Student: The target is L-threonylcarbamoyladenylate synthase from Flavobacteriales, possibly a single domain of it.

Target sequence: MENILKILESGKLLLSPTDTIWGILCDATNKYAVDKVYKLKKRSESKAMVCMVSNLDMLKEYIPELPKNIMKYVFSDRPTSVIYSNPIGIAHNALGDEKTVAIRIVNHDFCTPLISAFGKPLISTSANLSGQKQPTSYTDISDEIITGVDHIIKREINKVNNRSSRIIKLEKTGKIIIIRA

Starting nanobody, numbered sequentially along the chain: QVQLVESGGGLVQAGDSLRLSCAASGRIDDNYAMAWFRQAPGKEREFVAAIILVGDRTYYADSVRGRFTISKDNAKNTVNLRMNSLKSEDTAIYYCAAVPVGYKDRLRRPEKYDYWGQGTQVTVSS

Predicted starting complex, target first:
């Protein structure tokens, strides 16, 4: 754990299993780390990244005005990312158009304690080049991703998981829009 | 520091099989890539095969794909190269190398490897 925290503090990239598919993780508050993720994935900076937090208190640090009507989604058994506007403290280049970011409270035996110990949100983006199929397991991850990250978490190497998080957005009217089911 | 020692080289006939081993000591962990390179007289050192120790991800030069197998032996802390259907063109000094994960495109490029063994000779007679 301590070595992994130093890797994250150095703005380096971590390849890790999550509560969804395998992801590329980095310090979401470090714009240089976020930039490395965009370059590795060959991804346009116009798309908002997904971030993971370990609990509600951490979420509130970055989204100070949390609407109450999203709480059942935030704590859903199904991994759910909620799109928020105008976060504070998230790297500017991790934000999408209109200064939005998708955030999920992660429930995962490795990620949850890691993020709690790190004390800041982590970027969590799928471990594939932009436009390519998302991996269902470690073995599906392309060689370019494998060789481009700074550290690989040796967990769940043989586990198959093809489920991405649900993504929702709360509109100004209070209406919940499902962006990805 | 990392120390790499190759073994298993020798003289064999074309069509034979041979197994090279690379013993690693020191601070090699699962977040390393290990590779075999070879160098024939008068030629540059060329990539043969590599393995990323996390999950045993393997990579091969086109010239050896299907004939050679790289694998890890966790009990002996060695990386092995099983060479089947050997050809006279496989004659070379074979070197074991190691580098930490995190340096893009370095698996096939010898200048990117931090640690090297002394090499073991493989000679394939016709």
């Amino acid at each position: 754990m301590e070595n992994i925290l130093k890797i994250l503090e150095s703005g380096k990239l971590l390849l890790s299993p999550t509560d969804t598919i395998w992801g590329i993780l980095c310090d979401a508050t470090n714009k240089y780390a976020v930039d490395k993720v965009y370059k590795l994935k060959k991804r346009s900076e116009s798309k908002a990244m997904v971030c993971m937090v370990s609990n509600l208190d951490m979420l509130k640090e970055y989204i100070p005005e949390l609407p109450k009507n999203i709480m059942k989604y935030v704590f859903s058994d199904r991994p759910t990312s909620v799109i928020y506007s105008n976060p504070i403290g998230i790297a500017h280049n991790a934000l999408g158009d209109e200064k939005t970011v998708a955030i999920r409270i992660v429930n995962h035996d490795f990620c949850t304690p890691l993020i709690s110990a790190f004390g800041k949100p982590l970027i969590s983006t799928s471990a594939n080049l932009s436009g390519q199929k998302q991996p269902t397991s470690y073995t599906d991850i392309s060689d370019e991703i494998i060789t481009g990250v700074d550290h690989i978490i040796k967990r769940e190497i043989n586990k198959v998981n093809n489920r991405s998080s649900r993504i929702i957005k709360l509109e100004k009217t209070g209406k919940i829009i499902i962006i990805r089911a | 520091q990392v120390q790499l020692v190759e073994s298993g080289g020798g003289l064999v006939q074309a069509g034979d099989s041979l197994r090279l081993s690379c013993a690693a000591s020191g601070r090699i962990d699962d977040n390393y890539a290990m590779a075999w390179f070879r160098q024939a007289p008068g030629k540059e050192r060329e990539f043969v095969a590599a393995i990323i120790l996390v999950g045993d991800r393997t990579y091969y030069a086109d010239s050896v794909r299907g004939r050679f197998t790289i694998s890890k032996d966790n009990a002996k802390n060695t990386v092995n190269l099983r060479m089947n259907s050997l050809k006279s063109e496989d004659t070379a000094i074979y070197y074991c190398a190691a580098v930490p994960v995190g340096y893009k495109d370095r698996l096939r490029r010898p200048e990117k490897y931090d640690y090297w063994g002394q090499g073991t000779q493989v000679t394939v007679s016709s």

Tutor: All the structures and binding effects we discuss are computed, not measured.

Student: The first trial is p.Val101Ile, in CDR3. How does its affinity compare with that of the starting design, our template?

Tutor: Predicted affinity is roughly unchanged, so the template stays. The binder's Val101 only grazes target Ile146, Val149, Asp150 and Ile152. Isoleucine, one carbon larger, rests against His151 and Ile152, but the closer fit brings no clear gain.

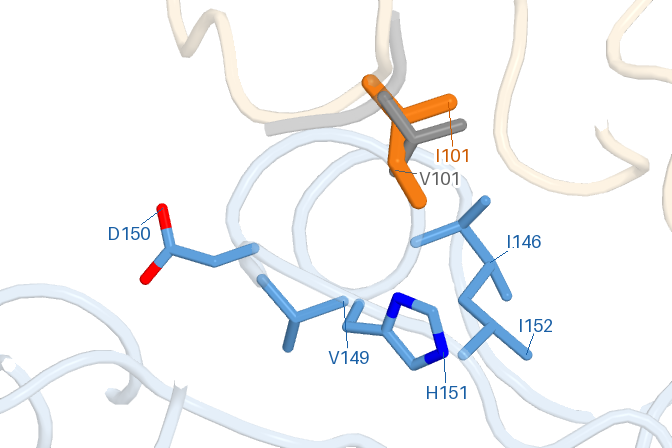
p.Val101Ile near target His151 and Ile152, with the old side chain gray, the new one orange and target residues blue. Dashes in these pictures mark polar contacts in a single prediction; some don't hold up in repeat predictions, and the text doesn't count them.

Student: How does p.Tyr59Phe/p.Lys104His/p.Asp105Val, spanning CDR2 and CDR3, alter recognition?

Tutor: Predicted recognition improves, and this becomes the template. Phe59 still lies against target Asp143, without tyrosine's hydrogen bond. His104 gives up lysine's salt bridge to target Glu144 and touches Leu40. Val105 settles against target Thr147, which aspartate only brushed, and both 104 and 105 form backbone-to-backbone hydrogen bonds with that helical residue. The binder's Tyr103 also gains contact with target Lys36, including a bond to its backbone. A better-seated CDR3 may explain the gain, but no single replacement can take the credit.

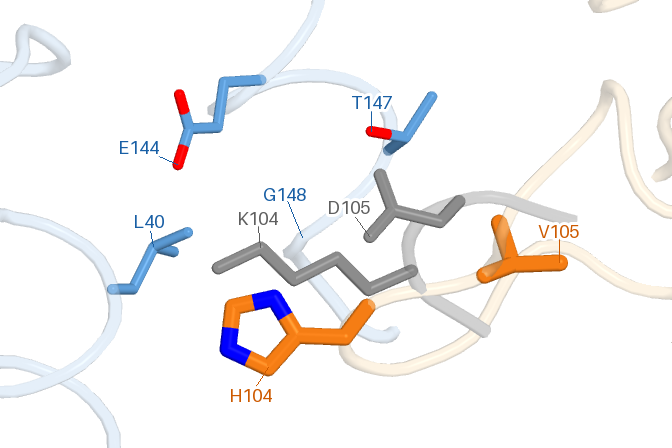
p.Lys104His/p.Asp105Val with target Leu40, Glu144, Thr147 and Gly148.

Student: Would I regret ordering p.Gly102Glu, in CDR3?

Tutor: Probably: predicted binding is far worse, with no reliable placement on the target. The binder's Gly102 skims the target from Thr147 to Asp150. Glutamate may crowd that space and bring a negative charge too near Asp150.

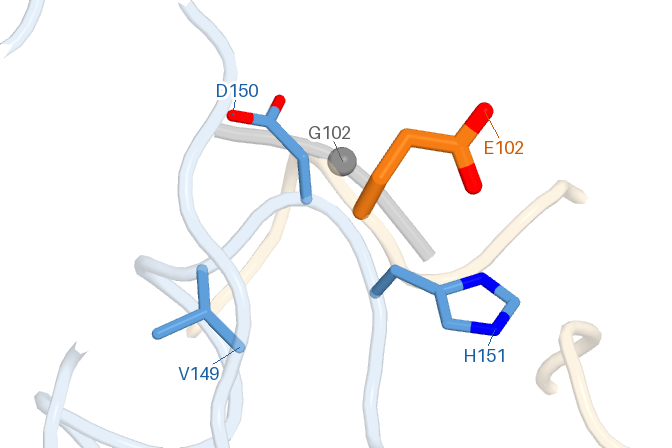
p.Gly102Glu laid onto the earlier design's pose, beside target Val149, Asp150 and His151.

Student: What does p.Val99Ile, also in CDR3, do to the strength of the complex?

Tutor: It strengthens the modelled complex greatly and is carried forward. Neither side chain touches the target consistently, while the binder's Tyr103 loses its bond to target Lys36 and His104 leaves Leu40. The contacts don't explain the gain. Isoleucine might support the loop from within, but that is a guess.

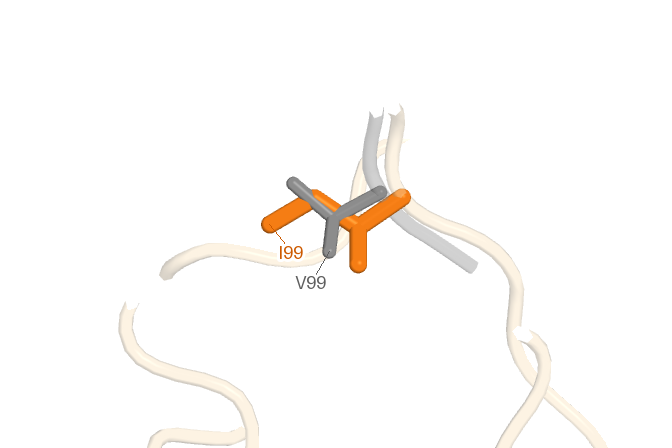
p.Val99Ile, with no target residue close enough to be drawn.

Student: Imagine p.Val101Ile again, on this template. How does affinity compare?

Tutor: Predicted affinity is higher, and the template takes it up. Valine hovers at target Val149, Asp150 and His151, whereas isoleucine makes a hydrophobic contact with Ile152. The same replacement was neutral earlier, so its value seems to depend on the surrounding loop.

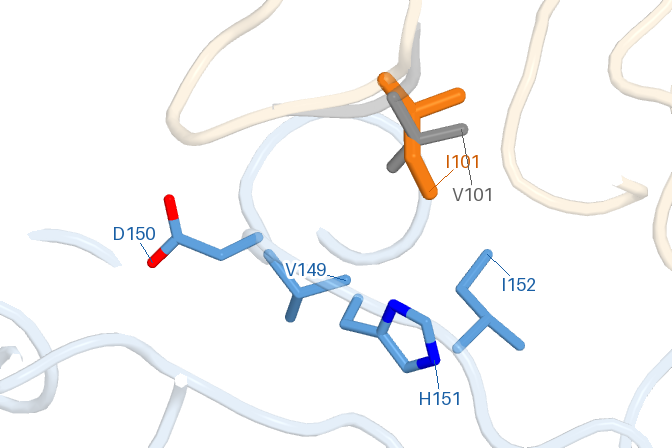
p.Val101Ile with target Val149, Asp150, His151 and Ile152.

Student: How is recognition affected by p.Asn31Thr/p.Gly102Arg/p.His104Asn, in CDR1 and CDR3?

Tutor: It worsens sharply in the prediction, which finds no dependable pose. In the template, Asn31 hydrogen-bonds to target His151 and the backbone of Ile152, while His104 lies on Gly148 and bonds backbone to backbone with Thr147 and Gly148. Any of the three could be responsible. Still, variants with either charge at 102 now fare badly, which suggests a shortage of room.

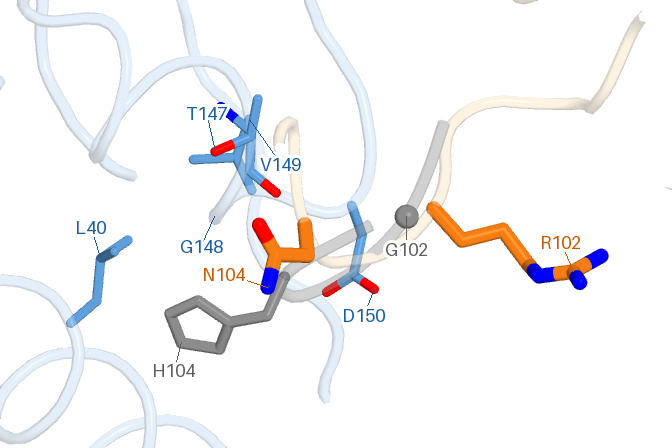
p.His104Asn/p.Gly102Arg laid onto the earlier design's pose, with target Leu40 and Thr147 through Asp150.

Student: Is p.Ile52Val/p.Gly55Ile/p.Phe59Leu, all in CDR2, an order I'd regret?

Tutor: Very likely, as computed binding falls steeply and no convincing complex emerges. The binder's Ile52 lightly touches target Ile146, Thr147 and Ile152, Gly55 sits just off Tyr138 and Ile157, and Phe59 covers Asp143 and Thr147. Trimming two side chains while adding bulk at the glycine may spoil the fit, though the effects can't be separated.

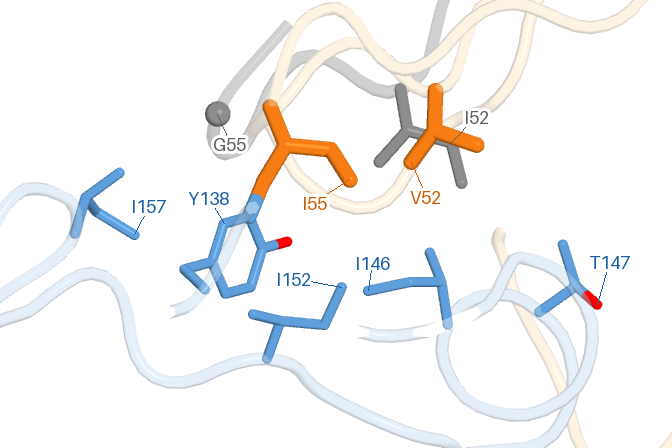
p.Gly55Ile/p.Ile52Val with target Tyr138, Ile146, Thr147, Ile152 and Ile157.

Student: What does p.Asn31Pro/p.Tyr103Arg/p.Leu107Asp, in CDR1 and CDR3, do to the complex?

Tutor: It is predicted to weaken it severely, leaving the pose uncertain. The template's Tyr103 rests on target Leu13 and Lys36, again bonds to the Lys36 backbone, and uses its own backbone to bond to Asp150. Arginine would put a positive charge near that lysine, proline lacks Asn31's amide, and aspartate adds charge where Leu107 brushes target Thr147. Each could contribute.

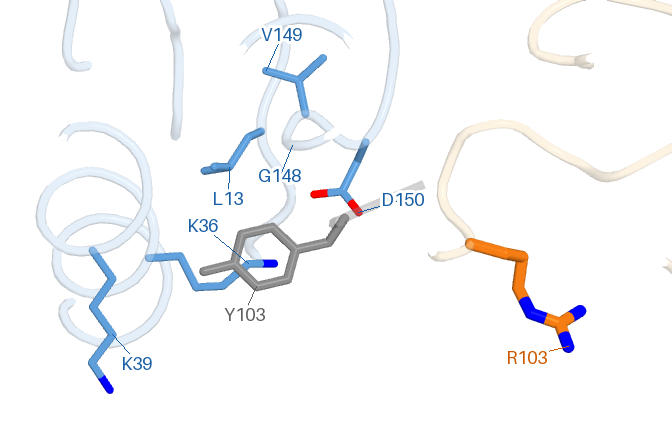
p.Tyr103Arg laid onto the earlier design's pose, near target Leu13, Lys36, Lys39 and Asp150.

Student: Suppose the only difference from the template is p.Asn31Leu/p.Arg57Trp/p.Phe59Leu, in CDR1 and CDR2. Where does affinity end up?

Tutor: Far lower, by prediction, and without a trustworthy pose. The binder's Arg57 lies along target Tyr138 and Ile146, bonds to the backbone of Ile141 and forms a salt bridge with Asp143. Tryptophan offers bulk but no charge, and leucine supplies neither Asn31's hydrogen bonds nor Phe59's flat ring. The blame can't be apportioned.

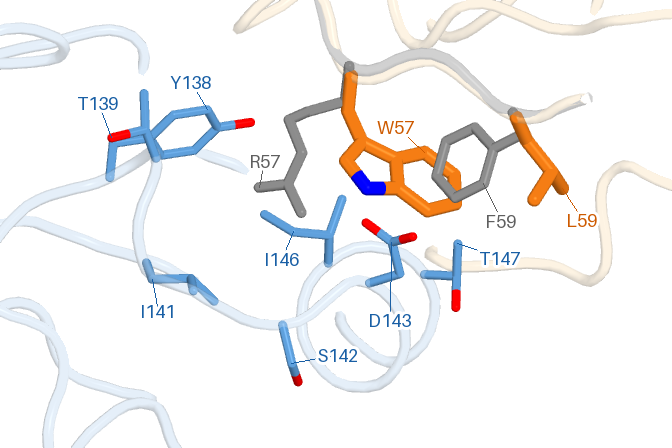
p.Arg57Trp/p.Phe59Leu laid onto the earlier design's pose, near target Tyr138, Ile141, Asp143, Ile146 and Thr147.

Student: How does p.Tyr103His alone change recognition?

Tutor: Modelled recognition worsens, so tyrosine stays. Histidine keeps the contact with target Lys36 and the bond to Asp150, but loses Leu13 and bonds to the backbone of Gly148 instead of Lys36. The smaller ring seems too short to span the site.

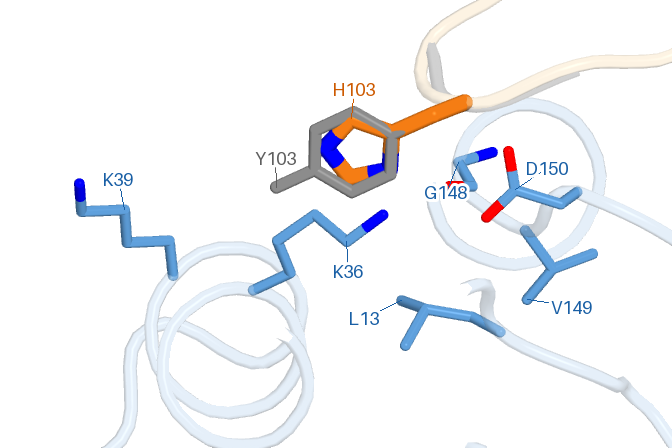
p.Tyr103His with target Leu13, Lys36, Gly148 and Asp150.

Student: Would p.Val54Tyr, in CDR2, be a regrettable order?

Tutor: Probably, since expected binding is much worse and the binder finds no settled position. Its Val54 nestles against target Ile152 and Lys154 while its backbone bonds to Tyr138. A large ring may not fit without displacing that backbone.

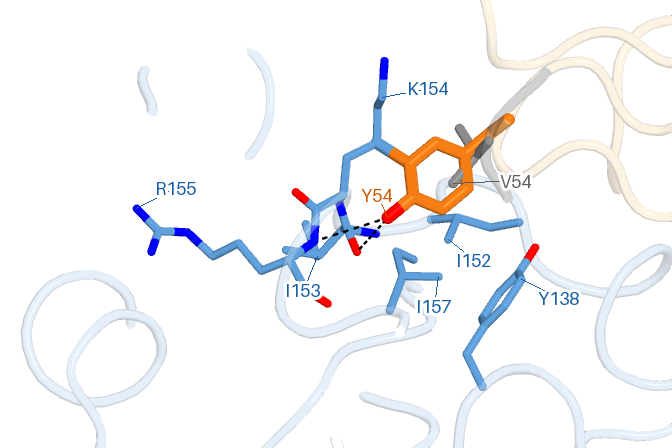
p.Val54Tyr near target Tyr138, Ile152, Lys154 and Ile157.

Student: What does p.Asn31Arg, by itself, do to the strength of the complex?

Tutor: It weakens the predicted complex greatly, and no credible pose remains. Asparagine's short amide can both donate and accept hydrogen bonds, which seems to suit target His151 and the Ile152 backbone. Arginine is probably too long to reproduce that arrangement. Threonine, proline and leucine also appear only in poor variants, though alongside other replacements.

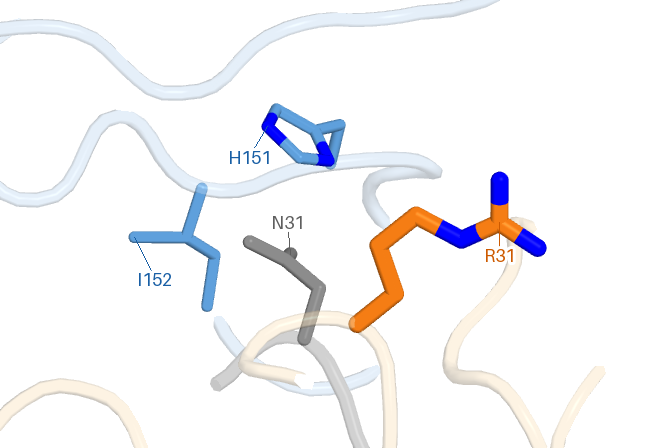
p.Asn31Arg with target His151 and Ile152.

Student: Picture the template with just p.Arg57Ser. How does its affinity compare?

Tutor: Computed affinity is much lower, and the binder can't be placed with confidence. Serine is too short to cover target Tyr138 and Ile146 and has no charge to pair with Asp143. Together with the tryptophan variant, this suggests a need for both reach and positive charge.

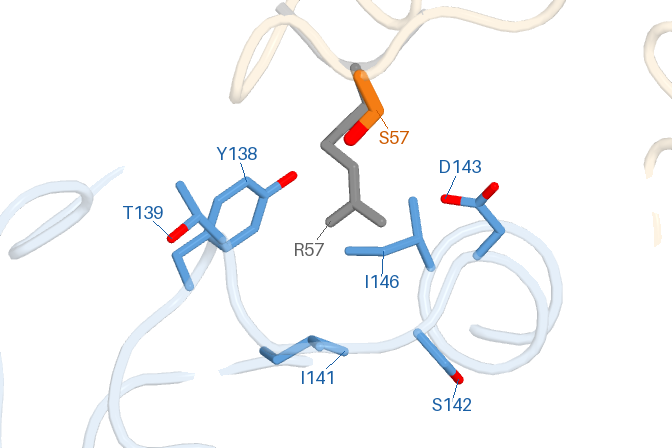
p.Arg57Ser laid onto the earlier design's pose, near target Tyr138, Ile141, Asp143 and Ile146.

Student: How does p.His104Leu alter the way the binder recognises the target?

Tutor: Predicted recognition is far worse. Leucine touches target Thr147, but the backbone bonds to Thr147 and Gly148 disappear, and neighbouring Tyr103 loses its packing on Leu13 and Lys36 and its bond to Asp150. The binder's Arg57 gains a bond to the Tyr138 backbone, apparently too little to compensate. Histidine may hold this stretch of CDR3 in register.

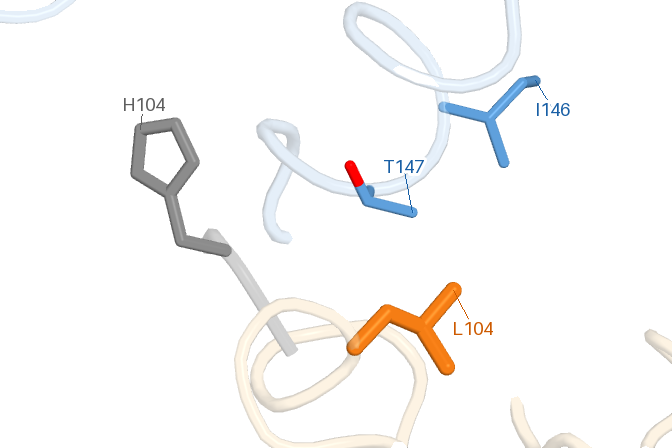
p.His104Leu with the old binder laid onto the new pose, beside target Ile146 and Thr147.

Student: Would I be sorry to order p.Tyr103Pro?

Tutor: Probably; modelled binding drops heavily. Proline merely leans on target Asp150, having neither tyrosine's reach to Leu13 and Lys36 nor a backbone NH to donate. The binder also loses Asn31's bond to His151 and the contacts of Phe59 and His104 with Thr147. Val54 and Arg57 make new contacts with target Tyr138, suggesting that the whole binder shifts.

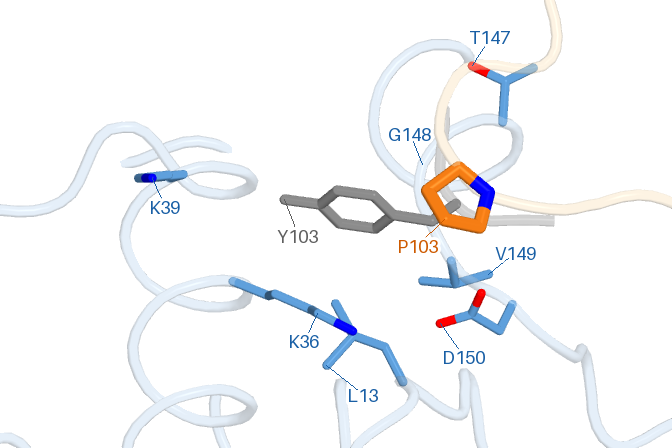
p.Tyr103Pro near target Leu13, Lys36, Thr147 and Asp150.

Student: What does p.Ile101Gly do to the complex?

Tutor: It weakens it greatly in the prediction, with no well-defined pose. Glycine removes the side chain that meets target Ile152 and may also make CDR3 floppier. Both valine and isoleucine do much better, which points to a need for hydrophobic bulk.

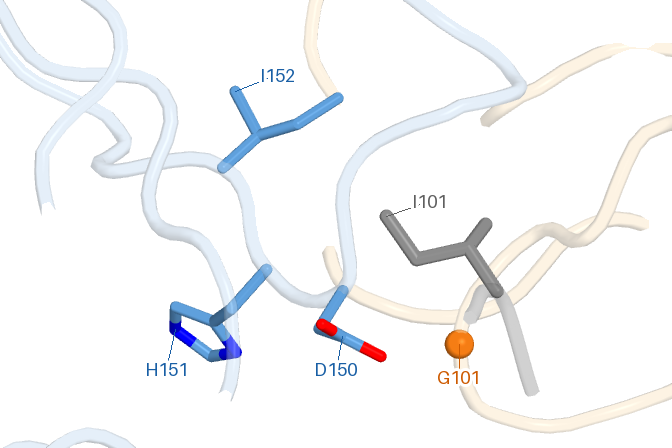
p.Ile101Gly laid onto the earlier design's pose, beside target Asp150, His151 and Ile152.

Student: Imagine p.Gly55Val as the sole change. How does affinity compare with the template's?

Tutor: Predicted affinity is lower, so glycine stays. Valine presses on target Tyr138 and Ile152, where glycine only approaches Tyr138 and Ile157, and the binder's Ile101 gains contact with Asp150. However, Val54 loses its backbone bond to Tyr138. A branched side chain may distort this turn, as could the earlier isoleucine.

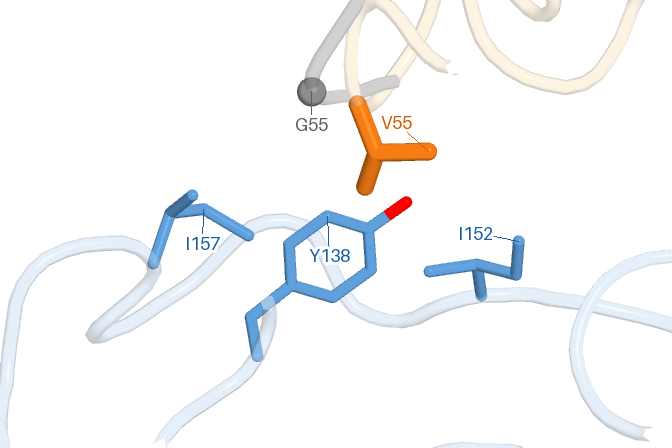
p.Gly55Val with target Tyr138, Ile152 and Ile157.

Student: Which design comes out best overall?

Tutor: The one carrying p.Tyr59Phe/p.Val99Ile/p.Val101Ile/p.Lys104His/p.Asp105Val. It is predicted to bind far better than the start, with a confidently modelled interface.

Final sequence: QVQLVESGGGLVQAGDSLRLSCAASGRIDDNYAMAWFRQAPGKEREFVAAIILVGDRTFYADSVRGRFTISKDNAKNTVNLRMNSLKSEDTAIYYCAAIPIGYHVRLRRPEKYDYWGQGTQVTVSS

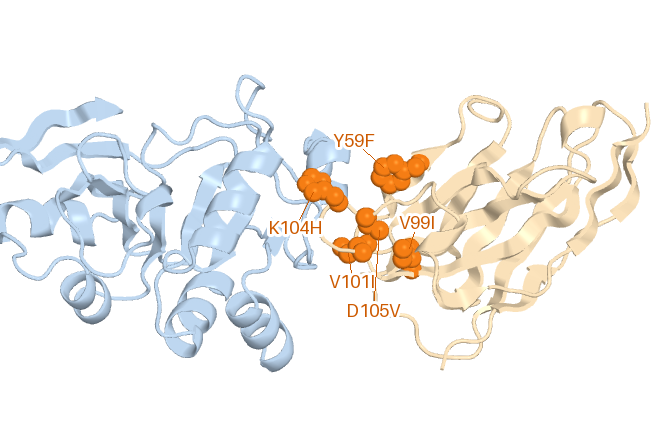
The whole final complex, with the target pale blue, the binder pale orange and side chains that differ from the start as orange spheres.

Student: So what does this target want from a binder?

Tutor: The predictions favor a CDR3 whose backbone bonds to target Thr147, Gly148 and Asp150. That goes with histidine at binder position 104, a long aromatic tyrosine at 103 reaching Leu13 and Lys36, and isoleucine at 101 against Ile152. Isoleucine is also favored at 99, without steady target contact. Val105 and Phe59 both cover Thr147, though neither is assessed alone.

In CDR1 and CDR2, they favor Asn31's short amide for target His151 and Ile152, compact Val54 against Ile152 and Lys154, and long, positive Arg57 for Asp143. The binder's Asp30 keeps a salt bridge to Lys154 but is never varied.

They argue against adding side chains at Gly55 or Gly102, putting a large ring at 54, shortening 57, 101 or 103, and replacing Asn31 or His104. Extra hydrophobic contact appears to be a poor trade when it costs a backbone hydrogen bond.